The target is a DUF4440 domain-containing protein from Hyphomicrobiales. The site considered here brings together helical residues, short stretches of strand and the loops beside them.

Target sequence: MCKSLRMVLAAMLIACASASVTSAQTVTEVDQRLDELFGAHKQYRAFLEQLQKAIAADDRQAVAAMVDYPFETRIGGKKVRIRDKKRFVADYGKIITRKIKDAVAKQRYEDLFANWQGVMIGDGEIWFSGIGGNDTVKIIAVNN

Starting design, a helical minibinder of 63 residues: QELSSSERAFYRQKLNEMLEEVHEAYGLSEEELAELRERVSRAGNMEAVNEIRQRVRKLIARQ

Predicted starting complex, target first:
Amino acid sequence: MCKSLRMVLAAMLIACASASVTSAQTVTEVDQRLDELFGAHKQYRAFLEQLQKAIAADDRQAVAAMVDYPFETRIGGKKVRIRDKKRFVADYGKIITRKIKDAVAKQRYEDLFANWQGVMIGDGEIWFSGIGGNDTVKIIAVNN
Amino acid sequence: QELSSSERAFYRQKLNEMLEEVHEAYGLSEEELAELRERVSRAGNMEAVNEIRQRVRKLIARQ
């Protein structure tokens, strides 16, 4: 919302446009945001594409390889700590639920939100972030 | 990947801004904050920057 504010008194403005009506991001704006936060964007774009491909294929091993262990998630409404790939694959369907698959499938790169914690898919169903060097991007949270 | 002098200054600023926001929101202990600020001052590559970010995320998740 641009409201700028004392426009009536100033009478200098021909028109007042509200910034709140322009919420869409471009690919370039997301690239720049990721560069500012993490020092790179290509690895994050590639990670999203890889994740979408792996999830669409139900490739449990590929998805498990994309996770930073250990991590906490929910199974049956209960918080659990997933310590390694073996446990992730064993509980795959309980962790990577329909909610998660749908959020990943519909995510567009230009719609990504990112902050100091990482990059968010959907409404926070998955977060991913650089771990160590800028070539190492992993899932850091699954909120099923 | 080694950061240039200007990149180090940039990320130091951004990480310190993050630490201020996190401390205000979650109330880090003096020990935790001092340790994190020391890590920020020494960060010389993106691996260090990312590890600081990860460490903060894990600290606030335990509160």

On the target, the site comprises D35, E36, L37, F38 and Y44 in helices; G118, S129, G130 and I140 in strands; and G39, D68, W116, Q117, I131, G132 and G133 in loops. All structures and binding effects described here are computed, not measured in the laboratory. Each mutant is built on and compared with the baseline, the best design up to that point, and edits always refer to the binder. The first baseline is the starting design, which has no reliably predicted position on the target.

Mutant 1 combines F10->L/V22->Y in helix 1 with R53->E in helix 3. No contacts can be assigned to the original residues. With these edits applied, binding is predicted to be reduced. The mutant cannot be placed reliably either, so contacts offer no explanation, and the edits are dropped.

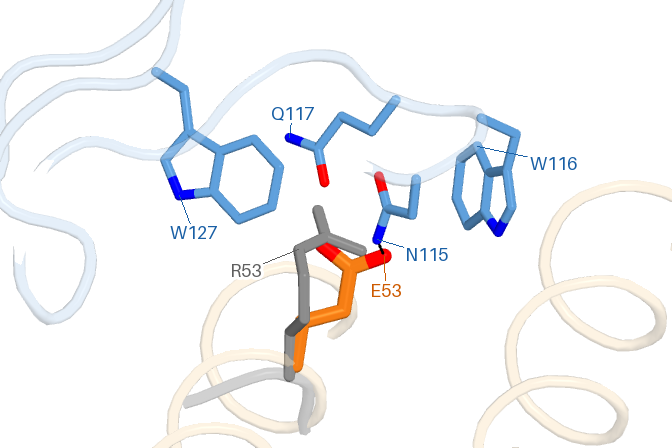
R53->E near target N115, W116, Q117 and W127, with the old binder overlaid on the new pose (old side chain gray, new one orange, target residues blue). Each close-up shows one of several predicted models, with close polar atoms joined by dashes; only those that persist from model to model count as bonds in the text.

Mutant 2, R53->L/R57->L, exchanges two helix 3 arginines, neither with an established partner, for leucines. As for its effect, the pair is expected to hurt binding. The binder's position stays uncertain, leaving the cause unresolved, and both arginines are retained.

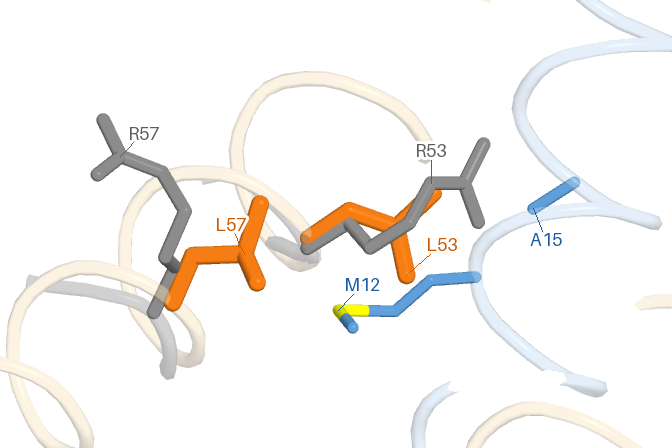
R53->L/R57->L near target M12 and A15, with the old binder overlaid on the new pose.

Mutant 3 carries R53->I alone, replacing an arginine of undefined contacts with a branched hydrophobic residue. The computed binding outlook is negative. No dependable arrangement emerges to show why, and the baseline stands.

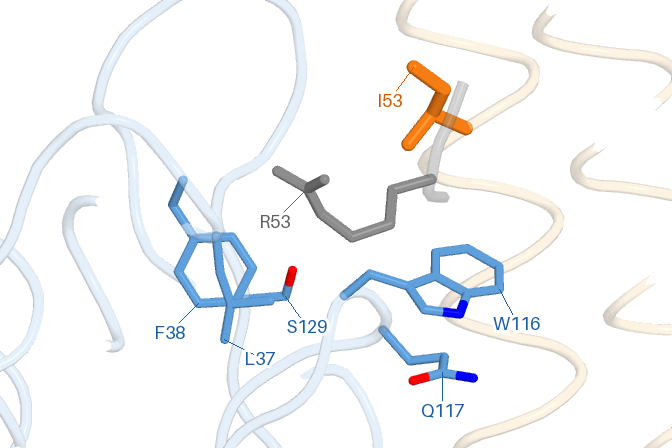
R53->I with target L37, F38, W116, Q117 and S129.

Mutant 4, M46->R, puts a positive charge in helix 3 in place of a methionine with no assignable partner. The edit is predicted to be roughly binding-neutral. Docking remains ambiguous, and M46 is kept.

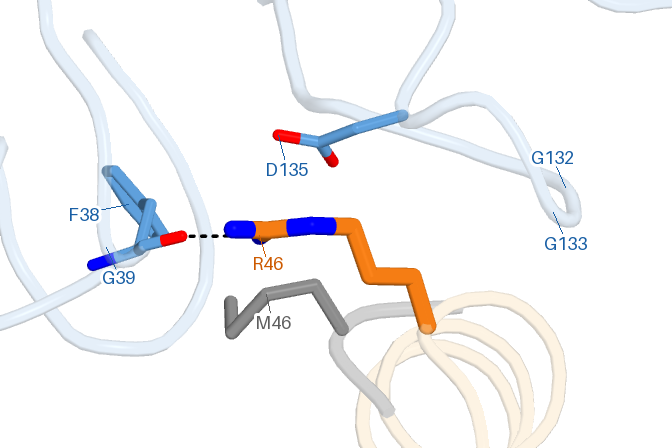
M46->R with target F38, G39, G132, G133 and D135.

Mutant 5, Y11->L/E47->G/R53->W, alters helices 1 and 3 at positions whose contacts are likewise unknown. Introduced into this binder, the set is an approximately neutral change for modelled binding. It produces no well-defined complex and is not carried forward.

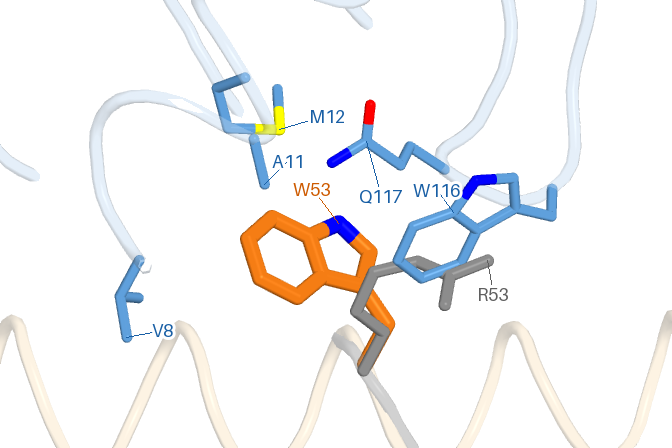
R53->W near target V8, A11, M12, W116 and Q117, with the old binder overlaid on the new pose.

Mutant 6, Y11->R/K14->F, changes two residues about a turn apart on helix 1, neither with defined contacts. With this pair applied, predicted binding is greatly enhanced, and the binder takes up a well-defined position. R11 hydrogen-bonds to the backbone of target D35, E36 and L37, while F14 rests against target L37 and W116. Arginine suits the exposed carbonyls at the end of a helix, and phenylalanine suits a hydrophobic surface, so together they plausibly anchor helix 1. This comparison does not separate their contributions. Both edits enter the baseline.

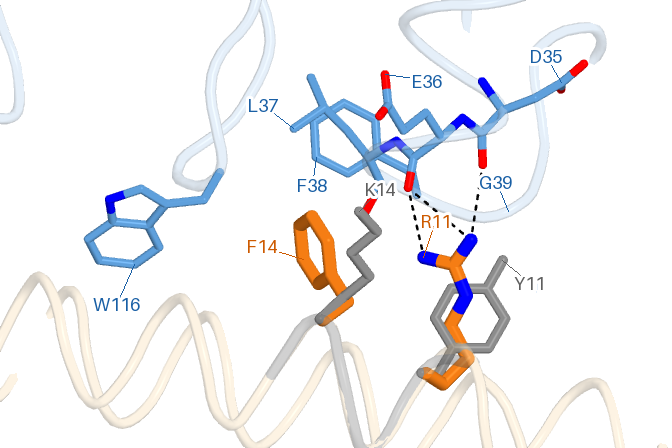
Y11->R/K14->F near target D35 to G39 and W116, with the old binder overlaid on the new pose.

Mutant 7 carries N50->I in helix 3. The asparagine lies against target G130 and I131 and hydrogen-bonds to the backbone of G132. The predicted outlook for binding is strongly negative, and the binder can no longer be placed with confidence. An isoleucine side chain cannot form that hydrogen bond, and its branching may fit poorly against this glycine-rich stretch. N50 stays.

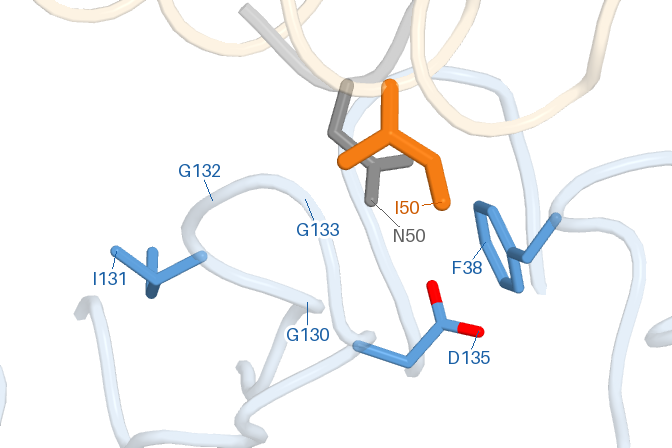
N50->I with target F38, G130 to G133 and D135.

Mutant 8, V22->D, replaces a helix 1 valine that sits against target W116. The edit is a large loss for modelled binding. D22 makes no persistent contact, and the binder shifts: its Y26 now meets W116, and its R57 hydrogen-bonds to the backbone of target Q117. Meanwhile, binder R11 loses its bond to the target L37 backbone, and binder R53 loses those to target S129 and the G130 backbone. A carboxylate is probably a poor partner for the tryptophan ring, and the new contacts appear not to compensate. V22 is retained.

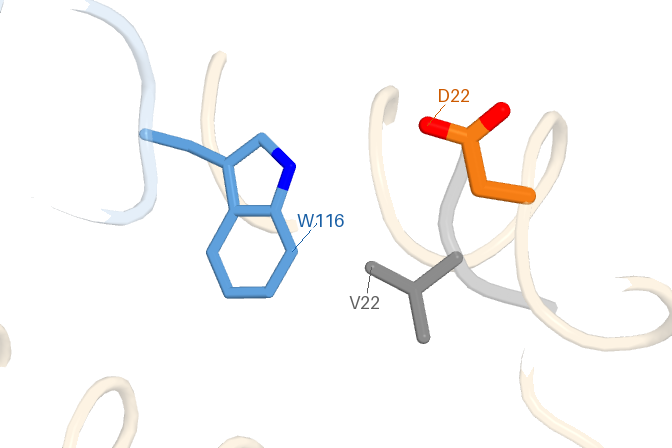
V22->D with target W116.

Mutant 9, R11->W, removes the helix 1 arginine that bonds to the backbone of target D35, E36 and L37. Introduced into the baseline, it is a major setback for predicted binding, leaving no reliable docking. Tryptophan is large but lacks arginine's charge and array of hydrogen-bond donors, which suggests that bulk alone is insufficient here. The edit is discarded.

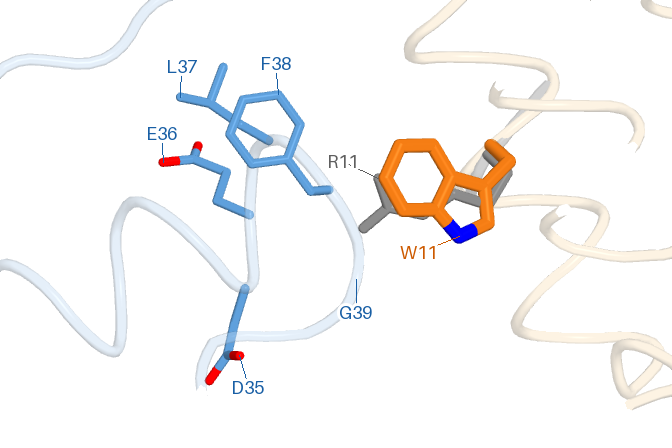
R11->W near target D35 to G39, with the mutant overlaid on the earlier design's pose.

Mutant 10, M18->Y, changes another helix 1 residue in contact with target W116. With this edit applied, binding is expected to be sharply reduced, and the complex becomes ill-defined. Flexible methionine can presumably mould itself to the tryptophan in a way that a rigid, wider tyrosine cannot. The baseline keeps M18.

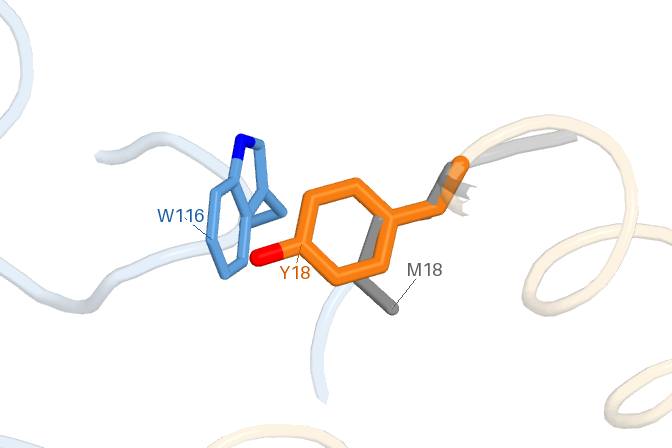
M18->Y near target W116, with the mutant overlaid on the earlier design's pose.

Mutant 11 carries M46->L/V56->E in helix 3, where M46 contacts target F38 and N134, and V56 contacts target W116. In the prediction, the pair hurts binding badly, and no trustworthy placement remains. A charge beside W116 may be unfavorable, as inferred for V22->D, but the shorter reach of leucine toward F38 could also matter. Neither edit is kept.

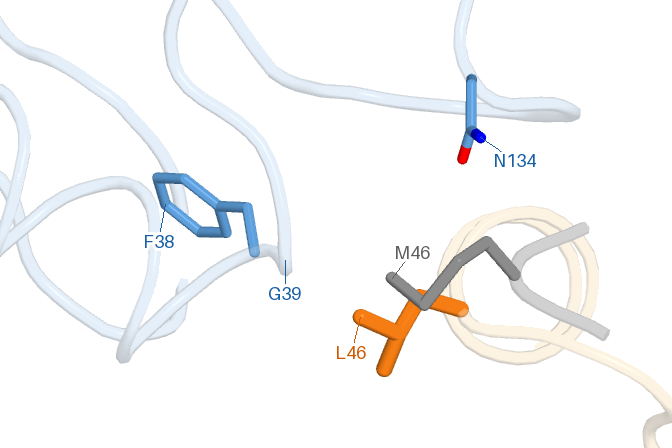
M46->L near target F38, G39 and N134, with the mutant overlaid on the earlier design's pose.

Mutant 12, F10->Y, adds a hydroxyl to a helix 1 ring that only grazes target E36. The computed binding outlook is positive. Y10 also just brushes E36, while elsewhere binder F14 gains contact with target L5, and binder E21 with target R6. A more polar ring may suit this edge of the interface, although the local contacts do not explain the gain. Y10 joins the baseline.

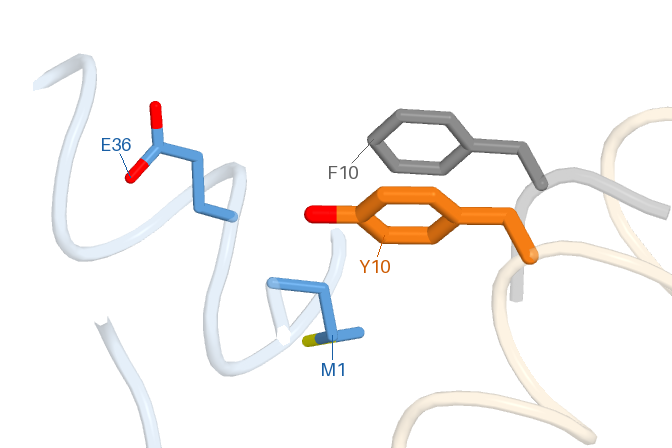
F10->Y with target M1 and E36.

Mutant 13, N50->Y/Q54->F, replaces two helix 3 amides with aromatics. N50 lies against target G130 and I131 and bonds to the G132 backbone; Q54 hydrogen-bonds to target S129 and the G130 backbone and touches I131. The pair is a large predicted loss for binding, with no dependable binding geometry. The rings probably crowd the target backbone while removing the amide hydrogen bonds, though each edit's share is unknown. Both are dropped.

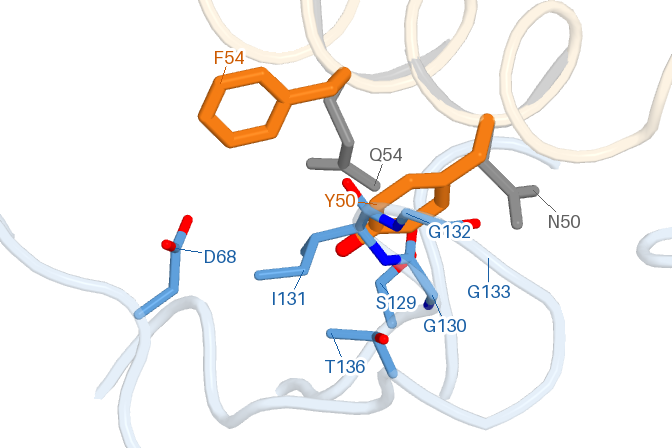
N50->Y/Q54->F near target D68, S129 to G133 and T136, with the mutant overlaid on the earlier design's pose.

Mutant 14, F14->Y, adds a hydroxyl to the helix 1 ring that currently contacts target L5 and L37. Introduced here, it is a severe setback for modelled binding. Y14 hydrogen-bonds to the L37 backbone and the binder moves, bringing its M46 against target G39. Binder R11 loses its own bond to L37, and binder E21 and R57 part from target R6 and Q117, respectively. The hydroxyl may compete with R11 for the same backbone, illustrating how a new hydrogen bond can cost more than it supplies. F14 is retained.

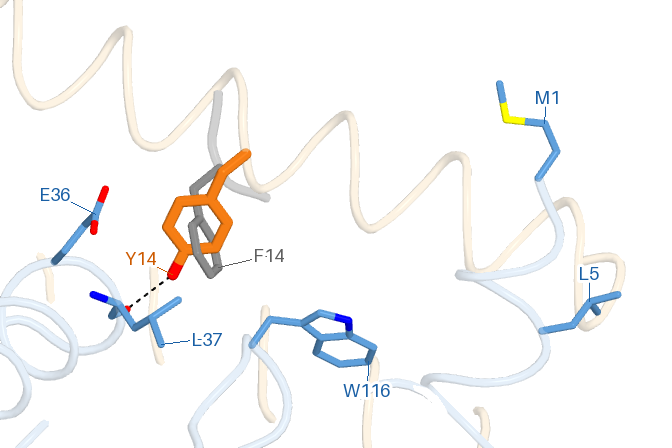
F14->Y with target M1, L5, E36, L37 and W116.

Mutant 15 carries S5->E/E17->D/R62->A. S5 in helix 1 and R62 in helix 3 have no lasting contact with the target, whereas E17 in helix 1 touches target C2. With these edits applied, binding is predicted to be enhanced. None of the new residues engages the target consistently, and the contacts of binder F14 and E21 with target L5 and R6 disappear. The contacts do not account for the improvement, but they suggest that touching the target's N-terminal segment is dispensable. All three edits pass into the baseline.

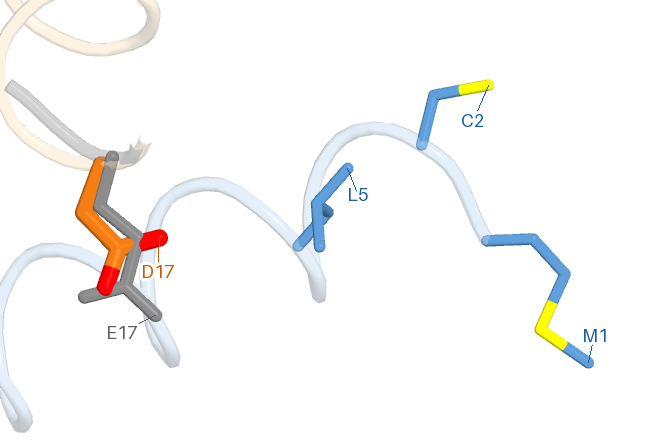
E17->D with target M1, C2 and L5.

Mutant 16, G44->S/N50->Q, changes a loop glycine with no regular target partner and lengthens the helix 3 amide that meets target G130 and bonds to the G132 backbone. Turning to its effect, the pair is expected to hurt binding substantially. S44 remains unengaged. Q50 hydrogen-bonds to target Y44 instead and leans on G132, and binder R53 loses its bond to the G130 backbone. The extra methylene probably puts the amide out of register, although an effect of losing the flexible glycine cannot be excluded. The baseline is unchanged.

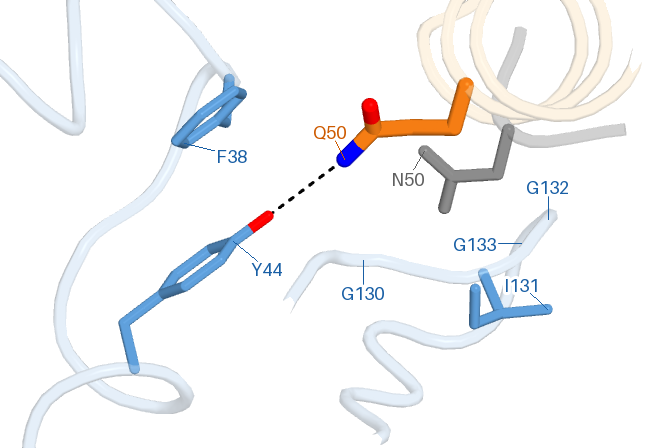
N50->Q with target F38, Y44 and G130 to G133.

Mutant 17 carries R8->E/R11->Y/N50->Q. In helix 1, R8 has no sustained contact and R11 bonds to the backbone of target D35 to L37; in helix 3, N50 engages target G130 and G132. The modelled binding outlook is strongly negative, and the binder's position becomes uncertain. Disturbing backbone recognition on both helices is a likely cause, consistent with earlier edits of R11 and N50, but no single edit is isolated. None is adopted.

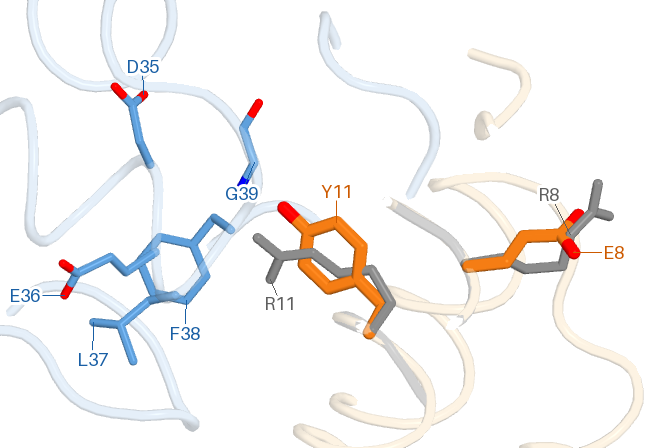
R8->E/R11->Y near target D35 to G39, with the mutant overlaid on the earlier design's pose.

Mutant 18, E47->L/R53->L/V56->F, makes helix 3 more hydrophobic. E47 lies along target G132 and G133, and V56 against target W116. R53 rests on target F38 and hydrogen-bonds to S129 and the backbone of W116 and G130. The set is a heavy loss for predicted binding and yields no reliable complex. Leucine cannot reproduce the polar network of R53, which may explain much of this, though crowding by F56 or the loss of E47 could contribute. The baseline stands.

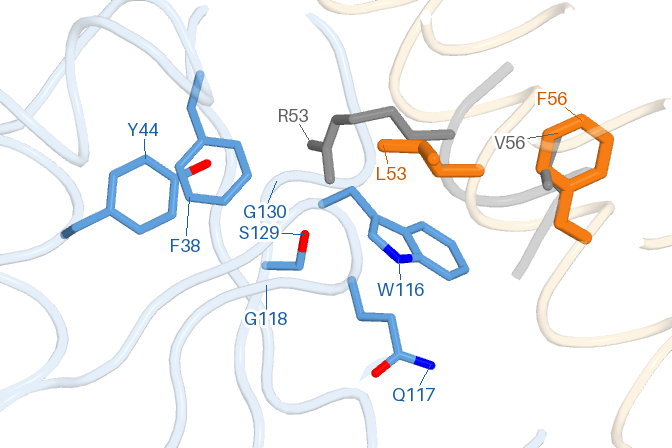
R53->L/V56->F with target F38, Y44, W116 to G118, S129 and G130.

Mutant 19 carries R11->Q/E47->N/Q54->A. R11 in helix 1 bonds to the backbone of target D35 to L37; in helix 3, E47 touches target G132 and G133, and Q54 engages target S129 to I131. Introduced into this binder, the set is a major setback for computed binding, and docking is again unresolved. Glutamine is shorter than arginine and uncharged, and alanine has no side-chain hydrogen bonding, so both polar regions are probably weakened. The edits are not kept.

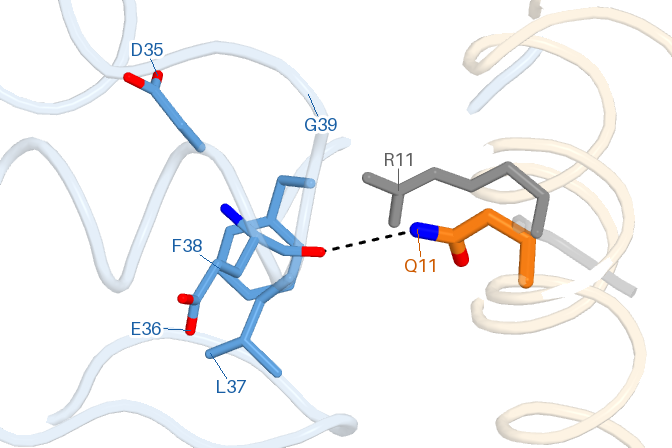
R11->Q with target D35 to G39.

The best design overall is mutant 15, which differs from the start by S5->E/F10->Y/Y11->R/K14->F/E17->D/R62->A. It is predicted to bind far better than the starting design, through a confidently modelled interface.

Final sequence: QELSESERAYRRQFLNDMLEEVHEAYGLSEEELAELRERVSRAGNMEAVNEIRQRVRKLIAAQ

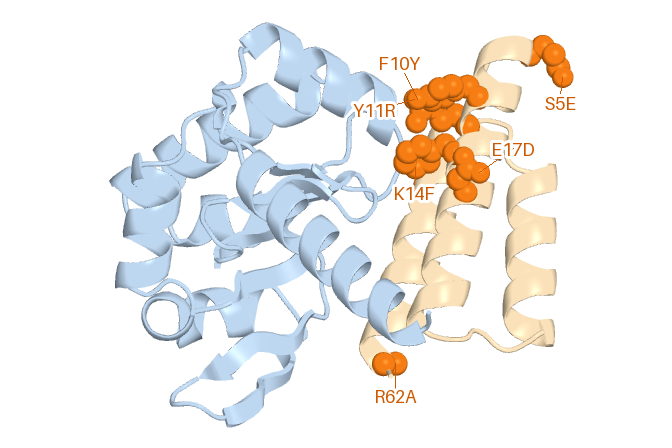
The whole final complex, with the target in pale blue, the binder in pale orange and side chains that differ from the start as orange spheres.

The predictions favor a binder that surrounds target W116 with nonpolar surface and hydrogen-bonds to the nearby target backbone. Binder F14, M18 and V22 in helix 1 and V56, R57 and I60 in helix 3 all contact the tryptophan, with R57 also reaching target Q117 and I140. The preferred side chains are an aromatic ring without a hydroxyl at position 14, a flexible hydrophobic residue at 18, and a small hydrophobic residue at 22 and probably at 56.

On the polar side, the models favor arginine at binder position 11 for the backbone of target D35 to L37, and tyrosine at 10, which bonds to the E36 backbone in the final complex. Along target S129 to G132, they favor the short amide of binder N50, accompanied by R53 and Q54. Binder M46 covers target F38, and binder E47 lies against target G132 and G133. Support for M46, E47, R53, Q54 and V56 is less direct, because once the interface is defined they are changed only in combination.

The changes to avoid, by these predictions, are acidic residues facing target W116, tyrosine at binder position 14 or 18, replacement of R11, and longer or hydrophobic substitutes for N50.